A nanobody against a PTS sugar transporter subunit IIB

The surface this nanobody covers is a patch of helices and loops, where methionine, leucine and tyrosine side chains lie among polar groups and exposed backbone. It belongs to PTS sugar transporter subunit IIB from Lactobacillales.

Target sequence: MIKIRLICAMGMSTSMVVQKMREAADQLGLKADIAAQSETAFEEQGETVDLLLLGPQIGHLLAPLQERYRDAGFPIAVIDLMDYGMLNGEKILKDGLALIEEAK

Starting nanobody: EVQLVESGGGLVQAGGSLRLFCAASGFTFSDYILAWLRQAPGKRREWVALIQVDGSTRYADSVKDRFTISRDNAKNTVSLQMNSLKPEDTAIYFCARLDEGIIDLWGQGTQVTVSS

Folding the sequences together gives this model.
Amino acid sequence: MIKIRLICAMGMSTSMVVQKMREAADQLGLKADIAAQSETAFEEQGETVDLLLLGPQIGHLLAPLQERYRDAGFPIAVIDLMDYGMLNGEKILKDGLALIEEAK
Amino acid sequence: EVQLVESGGGLVQAGGSLRLFCAASGFTFSDYILAWLRQAPGKRREWVALIQVDGSTRYADSVKDRFTISRDNAKNTVSLQMNSLKPEDTAIYFCARLDEGIIDLWGQGTQVTVSS
């Protein structure tokens, strides 16, 4: 099961993006655990993930998070502003899967 | 009532220019990101351009260097200057407002047809 976590500034839009990504995973026949959480909750849980995605409003956290988790072995990326705005969960998921594959 | 109304569409020859306008009403225009999207027949709606509250802009690669988005907060309008038009630019063009990172308001659209 692929584990993806999203950190975003806004709860409602984040829930909509996650739902669209889950729908896309189902259409692909992919077993994925996709959820959003705060940065604090993600850090406190300490769980291993396959991919961490950042909402476009918090793209400035990319470099600090990449440094903090440089030894953890999972990619961190910022969701494209236009894909986020259109709720294009399929493209967000497919781009994310490509990053996971590249990180192996 | 909260709405966006597009105008300026029409028929133009390839290589020509056209300027679209979008009039906003019923909300504090200067607080929002505005965008243009388009939908060609049988295609999915796609991004064209957006302009942020601070005036910074972003464009789809297919229109970069040919199209210019701008806003006039005093007139509550966003516009799209389209130069060097190609037949593949033929589409219905939509004005949109972003709120909290997602589109929450659409105009009715204006048809642009570029003949070869």
């Amino acid at each position: 099961m692929i584990k993806i976590r999203l950190i975003c500034a806004m709860g409602m839009s984040t829930s909509m993006v996650v739902q669209k990504m889950r729908e896309a995973a189902d259409q692909l026949g992919l077993k994925a655990d996709i959820a959003a959480q705060s940065e604090t909750a993600f850090e406190e849980q300490g769980e291993t993930v396959d991919l961490l995605l950042l909402g476009p409003q918090i793209g400035h956290l990319l470099a600090p998070l990449q440094e903090r988790y440089r030894d953890a072995g999972f990619p961190i990326a910022v969701i494209d502003l236009m894909d986020y705005g259109m709720l294009n969960g399929e493209k967000i998921l497919k781009d994310g899967l490509a990053l996971i594959e590249e990180a192996k | 009532e909260v709405q966006l109304v597009e105008s300026g569409g029409g028929l133009v020859q390839a290589g020509g220019s056209l300027r679209l306008f979008c009039a906003a009403s019923g909300f504090t225009f200067s607080d929002y990101i505005l965008a243009w999207l388009r939908q060609a027949p049988g295609k999915r709606r796609e991004w064209v351009a957006l302009i942020q509250v601070d005036g910074s802009t972003r464009y789809a690669d297919s229109v970069k260097d040919r199209f210019t988005i701008s806003r006039d907060n005093a007139k509550n309008t966003v516009s799209l200057q389209m130069n060097s038009l190609k037949p593949e630019d033929t589409a219905i063009y939509f004005c949109a407002r972003l709120d909290e990172g997602i589109i929450d308001l659409w105009g009715q659209g204006t048809q642009v047809t570029v003949s070869s």

Residues are numbered sequentially along each chain, without an antibody numbering scheme. All structures and binding outcomes here come from computation, not measurement. Each variant is compared with its parent, the best design so far, beginning with the starting nanobody.

1. What happens when Y59→N in the binder's CDR2 is combined with G101→R and I103→L in CDR3? Predicted affinity stays about the same. Position 59 has no steady target contact before or after. G101 only grazes the target, whereas R101 lies against target Q57, L81 and Y84 and forms a backbone hydrogen bond with G85. L103 keeps its own backbone bond to target G85 and adds packing there and on M82 and M86, while binder A35 and L98 also gain contact. However, binder E100 loses its bond to target S13, and binder I102 leaves target M16, so gains and losses may cancel. The parent stays.

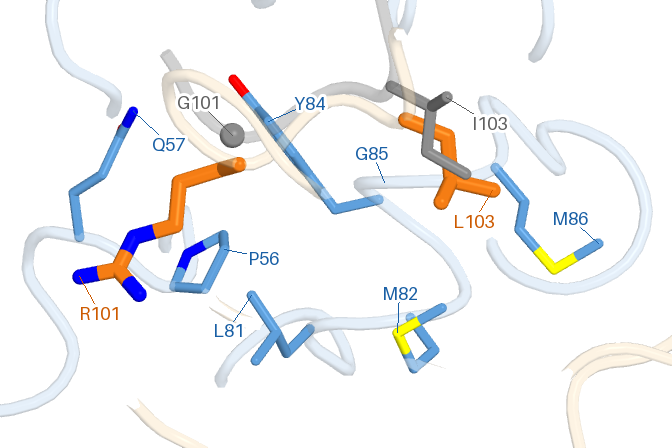
G101→R and I103→L near target Q57, L81, Y84, G85 and M86, with old side chains in gray, new ones in orange and target residues in blue. Throughout, dashed lines are the polar contacts of just the one model drawn; some don't hold up in repeat predictions, and the text doesn't count them.

2. How does the binder fare with R58→L in CDR2? This substitution is expected to reduce affinity greatly. In the parent, R58 forms a salt bridge with target D80. Leucine is shorter and uncharged, so it cannot make that pair, and the variant has no reliable modelled position on the target. The lost bridge is a plausible cause.

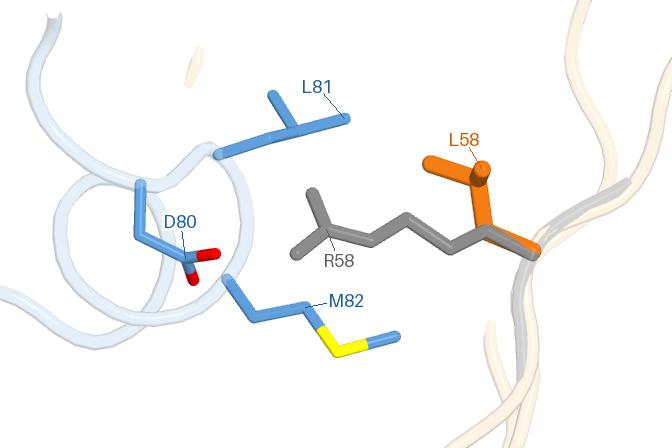
R58→L overlaid on the parent's pose, beside target D80, L81 and M82.

3. What about an aromatic residue at the same position, R58→Y? It too is expected to hurt badly. Tyrosine is large and can donate a hydrogen bond, but it offers target D80 no positive charge, and the binding arrangement is again uncertain. Bulk and a hydroxyl appear to be no replacement for arginine's charged tip.

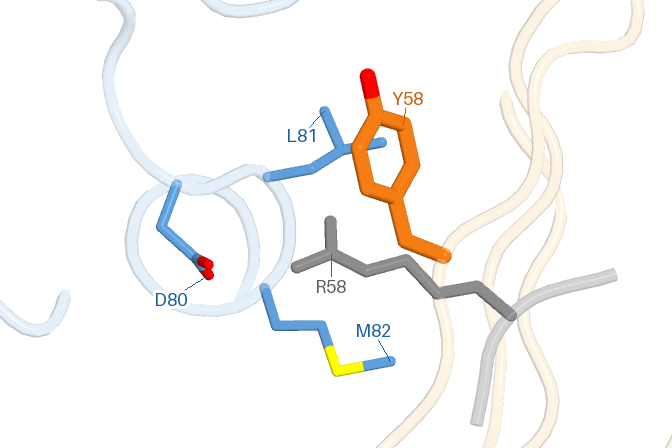
R58→Y with target D80, L81 and M82.

4. What follows from making R58→H, E100→D and I102→D together? The combination is expected to reduce affinity sharply. In the parent, R58 pairs with target D80, E100 has a backbone hydrogen bond to target S13, and I102 nestles among target S13, M16, Y84 and L87. The variant cannot be placed with confidence. Histidine is mostly neutral, and aspartate at 102 would bring charge into largely nonpolar surroundings. Either could be costly, but the three effects cannot be separated.

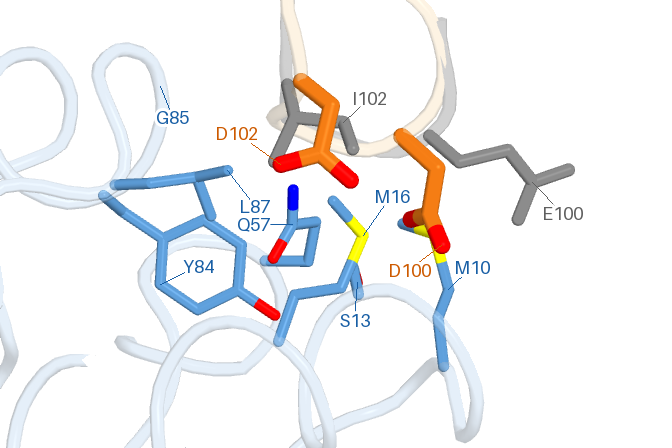
E100→D and I102→D overlaid on the parent's pose, near target S13, M16, Y84 and L87.

5. Does R58→N with E100→D and G101→D help or hurt? It is expected to hurt. Asparagine cannot reproduce the salt bridge to target D80, and CDR3 now carries adjacent carboxylates, one replacing a glycine that brushes target Q57, Y84 and G85. With no dependable pose, the new contacts are unknown, and no single substitution can take the blame.

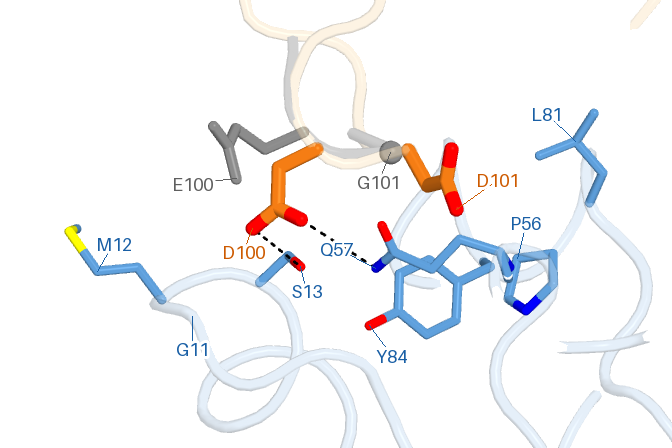
E100→D and G101→D among target G11, M12, S13, Q57 and Y84.

6. How do R58→Q, E100→D and I102→L work as a set? They are expected to reduce affinity. Glutamine keeps some of arginine's length but lacks the charge that complements target D80. The other substitutions preserve chemistry while changing reach and shape near target S13 and Y84. The modelled placement is too uncertain to show which change matters most.

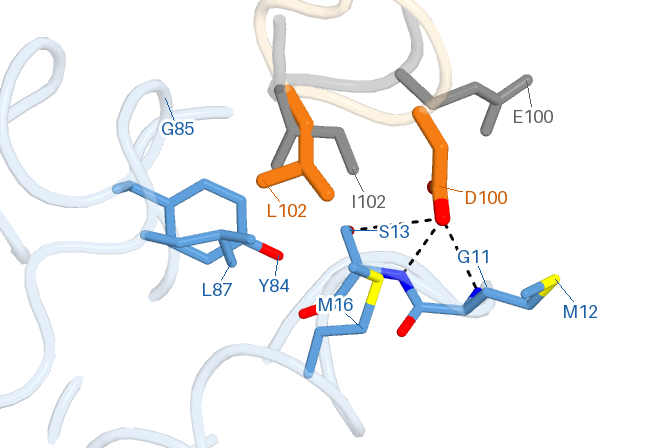
E100→D and I102→L with target S13, M16, Y84 and L87.

7. What does L34→M do in CDR1? No appreciable change in affinity is expected. Neither leucine nor methionine makes steady contact with the target here, and exchanging one hydrophobic side chain for another probably leaves the binding surface as it is. The starting nanobody remains the parent.

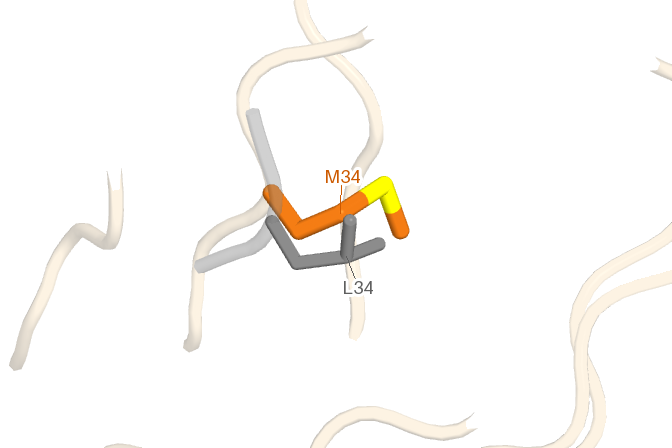
L34→M, with no target residue close enough to be drawn.

8. What is the effect of L50→Y, R58→L and E100→L? Together they are expected to hurt severely. The parent's L50, in CDR2, rests on target L81 and M82, where a tyrosine would need more room. The two new leucines remove charges from positions that contact target D80 and S13. No convincing pose emerges, and because R58→L alone is already very damaging, this variant says little about the other two substitutions.

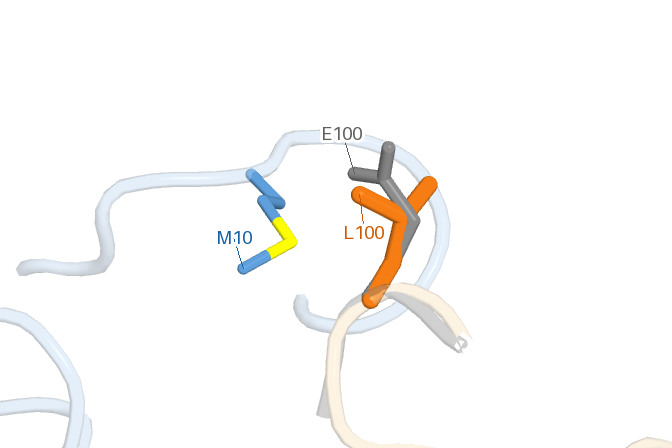
E100→L overlaid on the parent's pose, near target M10.

9. Does removing a hydroxyl with Y59→F make a difference? Predicted affinity is essentially unchanged. The binder's Y59 has no steady target contact, and F59 only skims target M82. So slight a touch seems to add little, and the substitution is not kept.

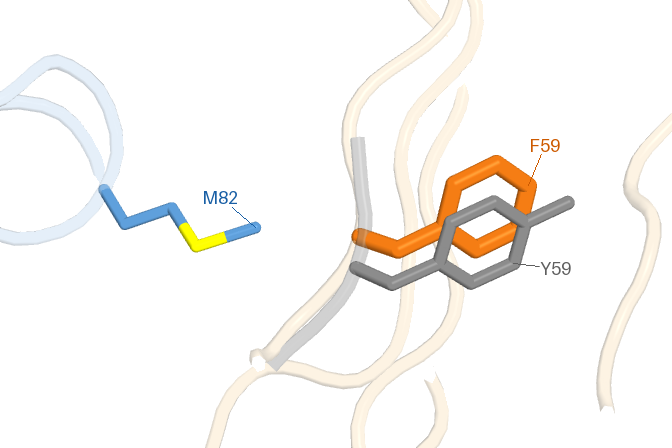
Y59→F beside target M82.

10. What does I103→L do on its own? It is expected neither to help nor to hurt. Both residues form a backbone-to-backbone hydrogen bond with target G85, an interaction that needs no particular side-chain atom. Leucine also packs against target G85 and M86, but this brings no evident advantage, and the parent keeps isoleucine.

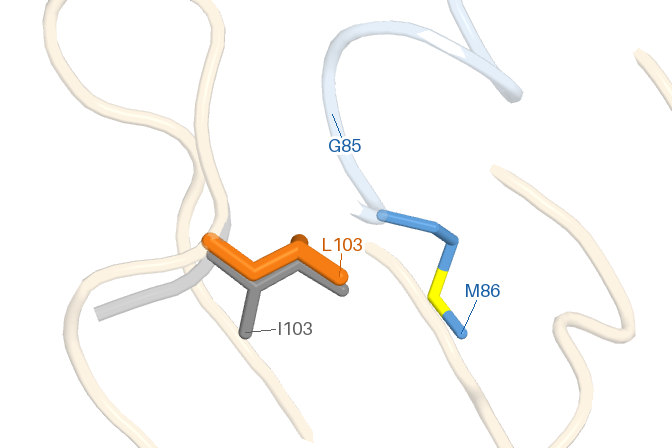
I103→L with target G85 and M86.

11. And the same exchange one position earlier, I102→L? Here it is expected to reduce affinity. The parent's I102 fits against target S13, M16, Y84 and L87, while the leucine variant has no trustworthy placement. The two side chains are equal in size and similarly hydrophobic, but isoleucine branches closer to the backbone. That shape may suit the surface better or help hold CDR3 in position.

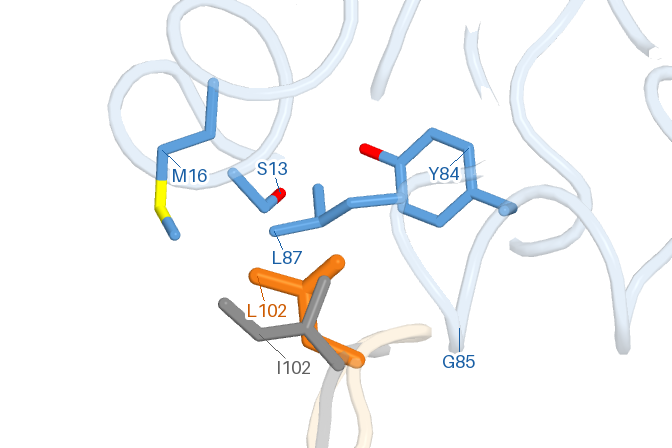
I102→L among target S13, M16, Y84, G85 and L87.

12. What comes of adding a side chain with G101→L? Affinity is expected to stay about level. Glycine makes only glancing contact with target Q57, Y84 and G85, whereas leucine settles against target P56, Q57, L81 and Y84. There is evidently room for a side chain, but the contacts do not explain why filling it brings no gain. The parent is unchanged.

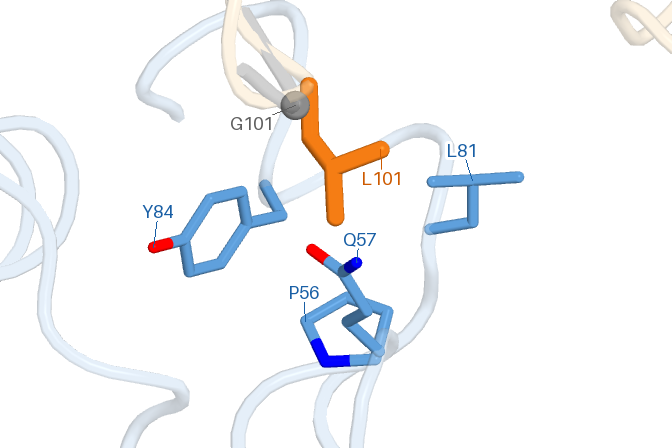
G101→L with target P56, Q57, L81 and Y84.

13. How does the binder respond to Y59→W, E100→R and G101→S? Little change in affinity is predicted. W59 gains only a faint touch on target M82. S101 improves on glycine's light contact by packing against target Q57 and Y84 and bonding to the backbone of G85. Meanwhile, R100 lacks the parent's hydrogen bond to target S13, and binder I102 loses contact with target M16. These changes may offset one another, and none is carried forward.

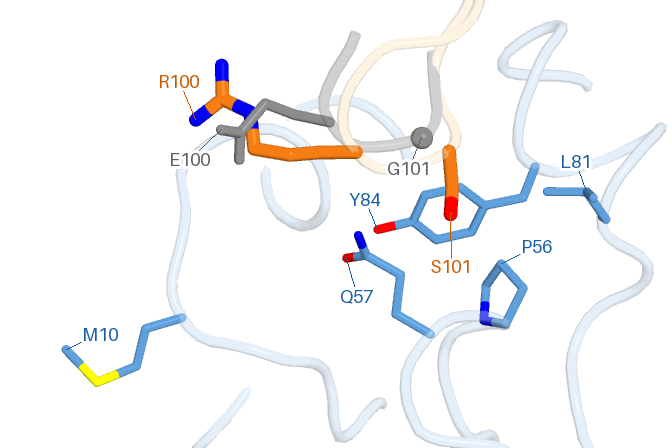
E100→R and G101→S near target M10, P56, Q57, L81 and Y84.

14. What does E100→D do alone? It is expected to enhance affinity. E100 offers just a backbone hydrogen bond to target S13. D100 keeps that bond, packs against target G11 and S13, and hydrogen-bonds to the backbone of M12 and S13 and to the S13 side chain. Its own backbone also bonds to target Q57, and binder W106 gains contact with target M86. Shortening the side chain by one carbon appears to put the carboxylate where the target's hydrogen-bond donors can surround it. The earlier variants containing D100 all lack R58, which may mask this benefit. This variant becomes the parent.

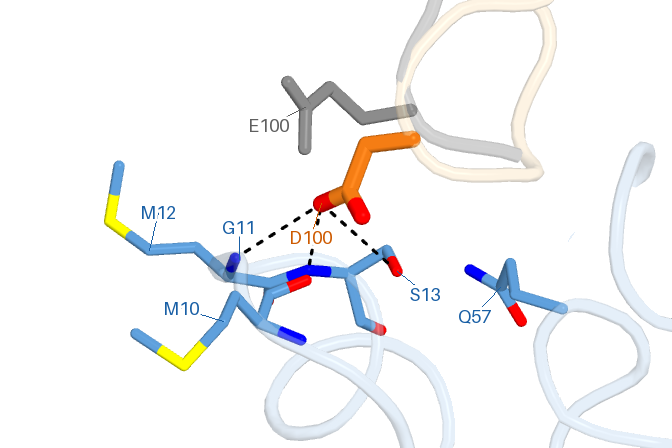
E100→D with target M10, G11, M12, S13 and Q57.

15. With D100 in place, what do Q52→K, V53→T and G101→W bring? The set is expected to help. In CDR2, position 52 loses a faint contact with target L81, and position 53 has no steady contact either way. The parent's G101 bonds to the backbone of target G85, while W101 instead lies against target Q57, L81 and Y84. The pose also shifts. Framework L37 moves from target M86 to M82, and framework W47 gains target L81 while losing G85 and a hydrogen bond to the M82 backbone. Binder R44 comes near the like-charged target K91. Tryptophan's broad ring is a plausible source of the gain, but no variant isolates it. All three substitutions pass into the new parent.

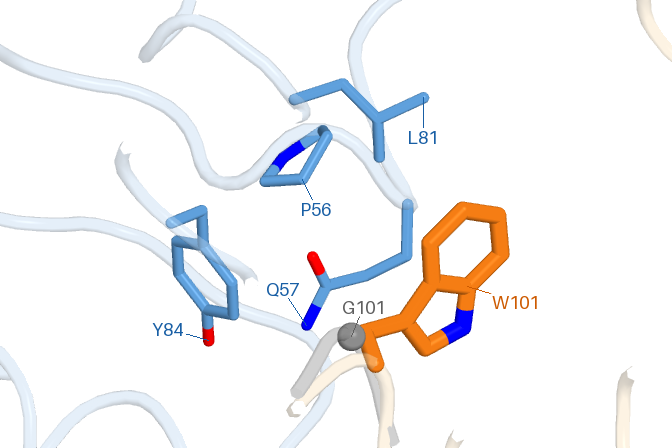
G101→W with target P56, Q57, L81 and Y84.

16. What happens when K52→Q restores the original residue? The reversal is expected to enhance affinity further. Neither residue contacts the target steadily, so the effect is probably indirect. Elsewhere, binder R58 gains a hydrogen bond to the backbone of target Q57, and binder I103 gains packing on target M82. Removing a positive charge from CDR2 may let R58 settle differently. This variant is now the parent.

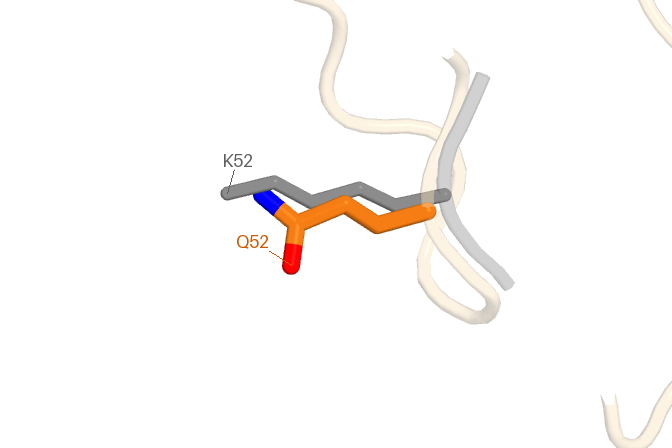
K52→Q, with no target residue near enough to be shown.

17. Where do D100→Q, W101→S and I103→Q lead? They are expected to reduce affinity drastically. Glutamine at 100 removes the carboxylate held by target M12 and S13, and serine removes the ring covering target Q57, L81 and Y84. Glutamine at 103 puts a polar group where isoleucine meets target M82. The variant has no credible pose, the loss cannot be divided among its substitutions, and the parent stands.

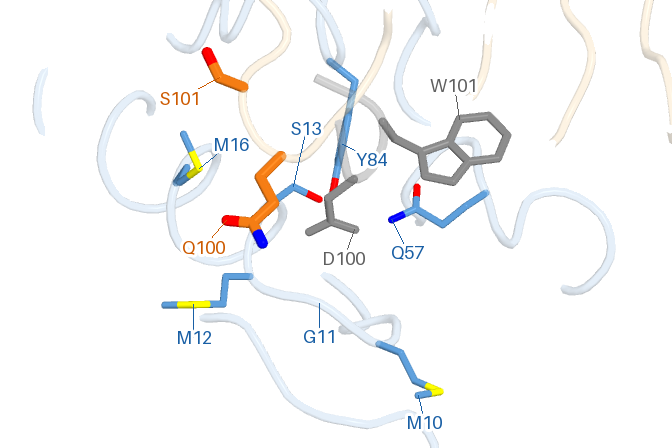
D100→Q and W101→S overlaid on the parent's pose, near target G11, M12, S13, Q57 and Y84.

The best design overall is variant 16, which carries V53→T, E100→D and G101→W and is predicted to bind far better than the starting nanobody.

Final sequence: EVQLVESGGGLVQAGGSLRLFCAASGFTFSDYILAWLRQAPGKRREWVALIQTDGSTRYADSVKDRFTISRDNAKNTVSLQMNSLKPEDTAIYFCARLDDWIIDLWGQGTQVTVSS

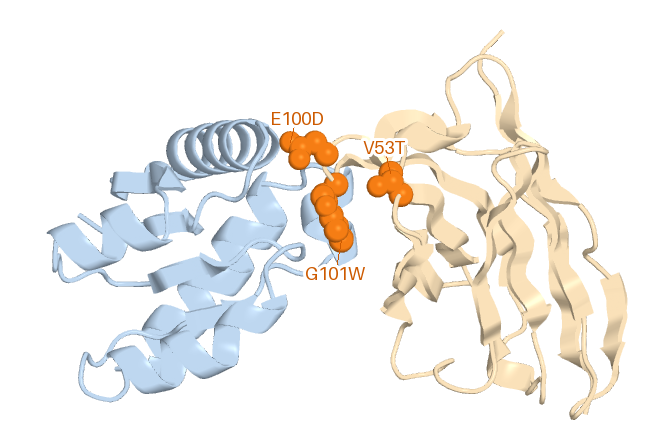
The whole final complex, with the target in pale blue, the binder in pale orange and the side chains that differ from the start as orange spheres.

Against this target, the predictions favor a CDR3 that combines a short acidic anchor with hydrophobic packing. Aspartate at binder position 100 suits the backbone of target M12 and S13 and the S13 hydroxyl. Tryptophan at 101 covers target Q57, L81 and Y84, although its individual benefit is inferred, and leucine there gives no gain. Isoleucine is preferred over leucine at 102, against target S13, Y84 and L87. Position 103 bonds to the backbone of target G85 and accepts either residue in the starting design.

Outside CDR3, the predictions favor keeping arginine at 58. It pairs with target D80 at the start but bonds to the backbone of target P56 and Q57 in the confidently modelled final complex, so its reach and hydrogen bonding may matter alongside its charge. Binder L37, R45, W47, L50 and W106 cover the hydrophobic patch of target L81, M82 and M86, and binder R44 forms a salt bridge with target D83 despite lying near K91.

The predictions argue against replacing R58, reshaping I102, putting lysine at 52, or exchanging D100, W101 and I103 together for neutral polar residues. The substitutions tried at binder positions 34 and 59 offer little, and extra contact alone does not reliably enhance predicted affinity.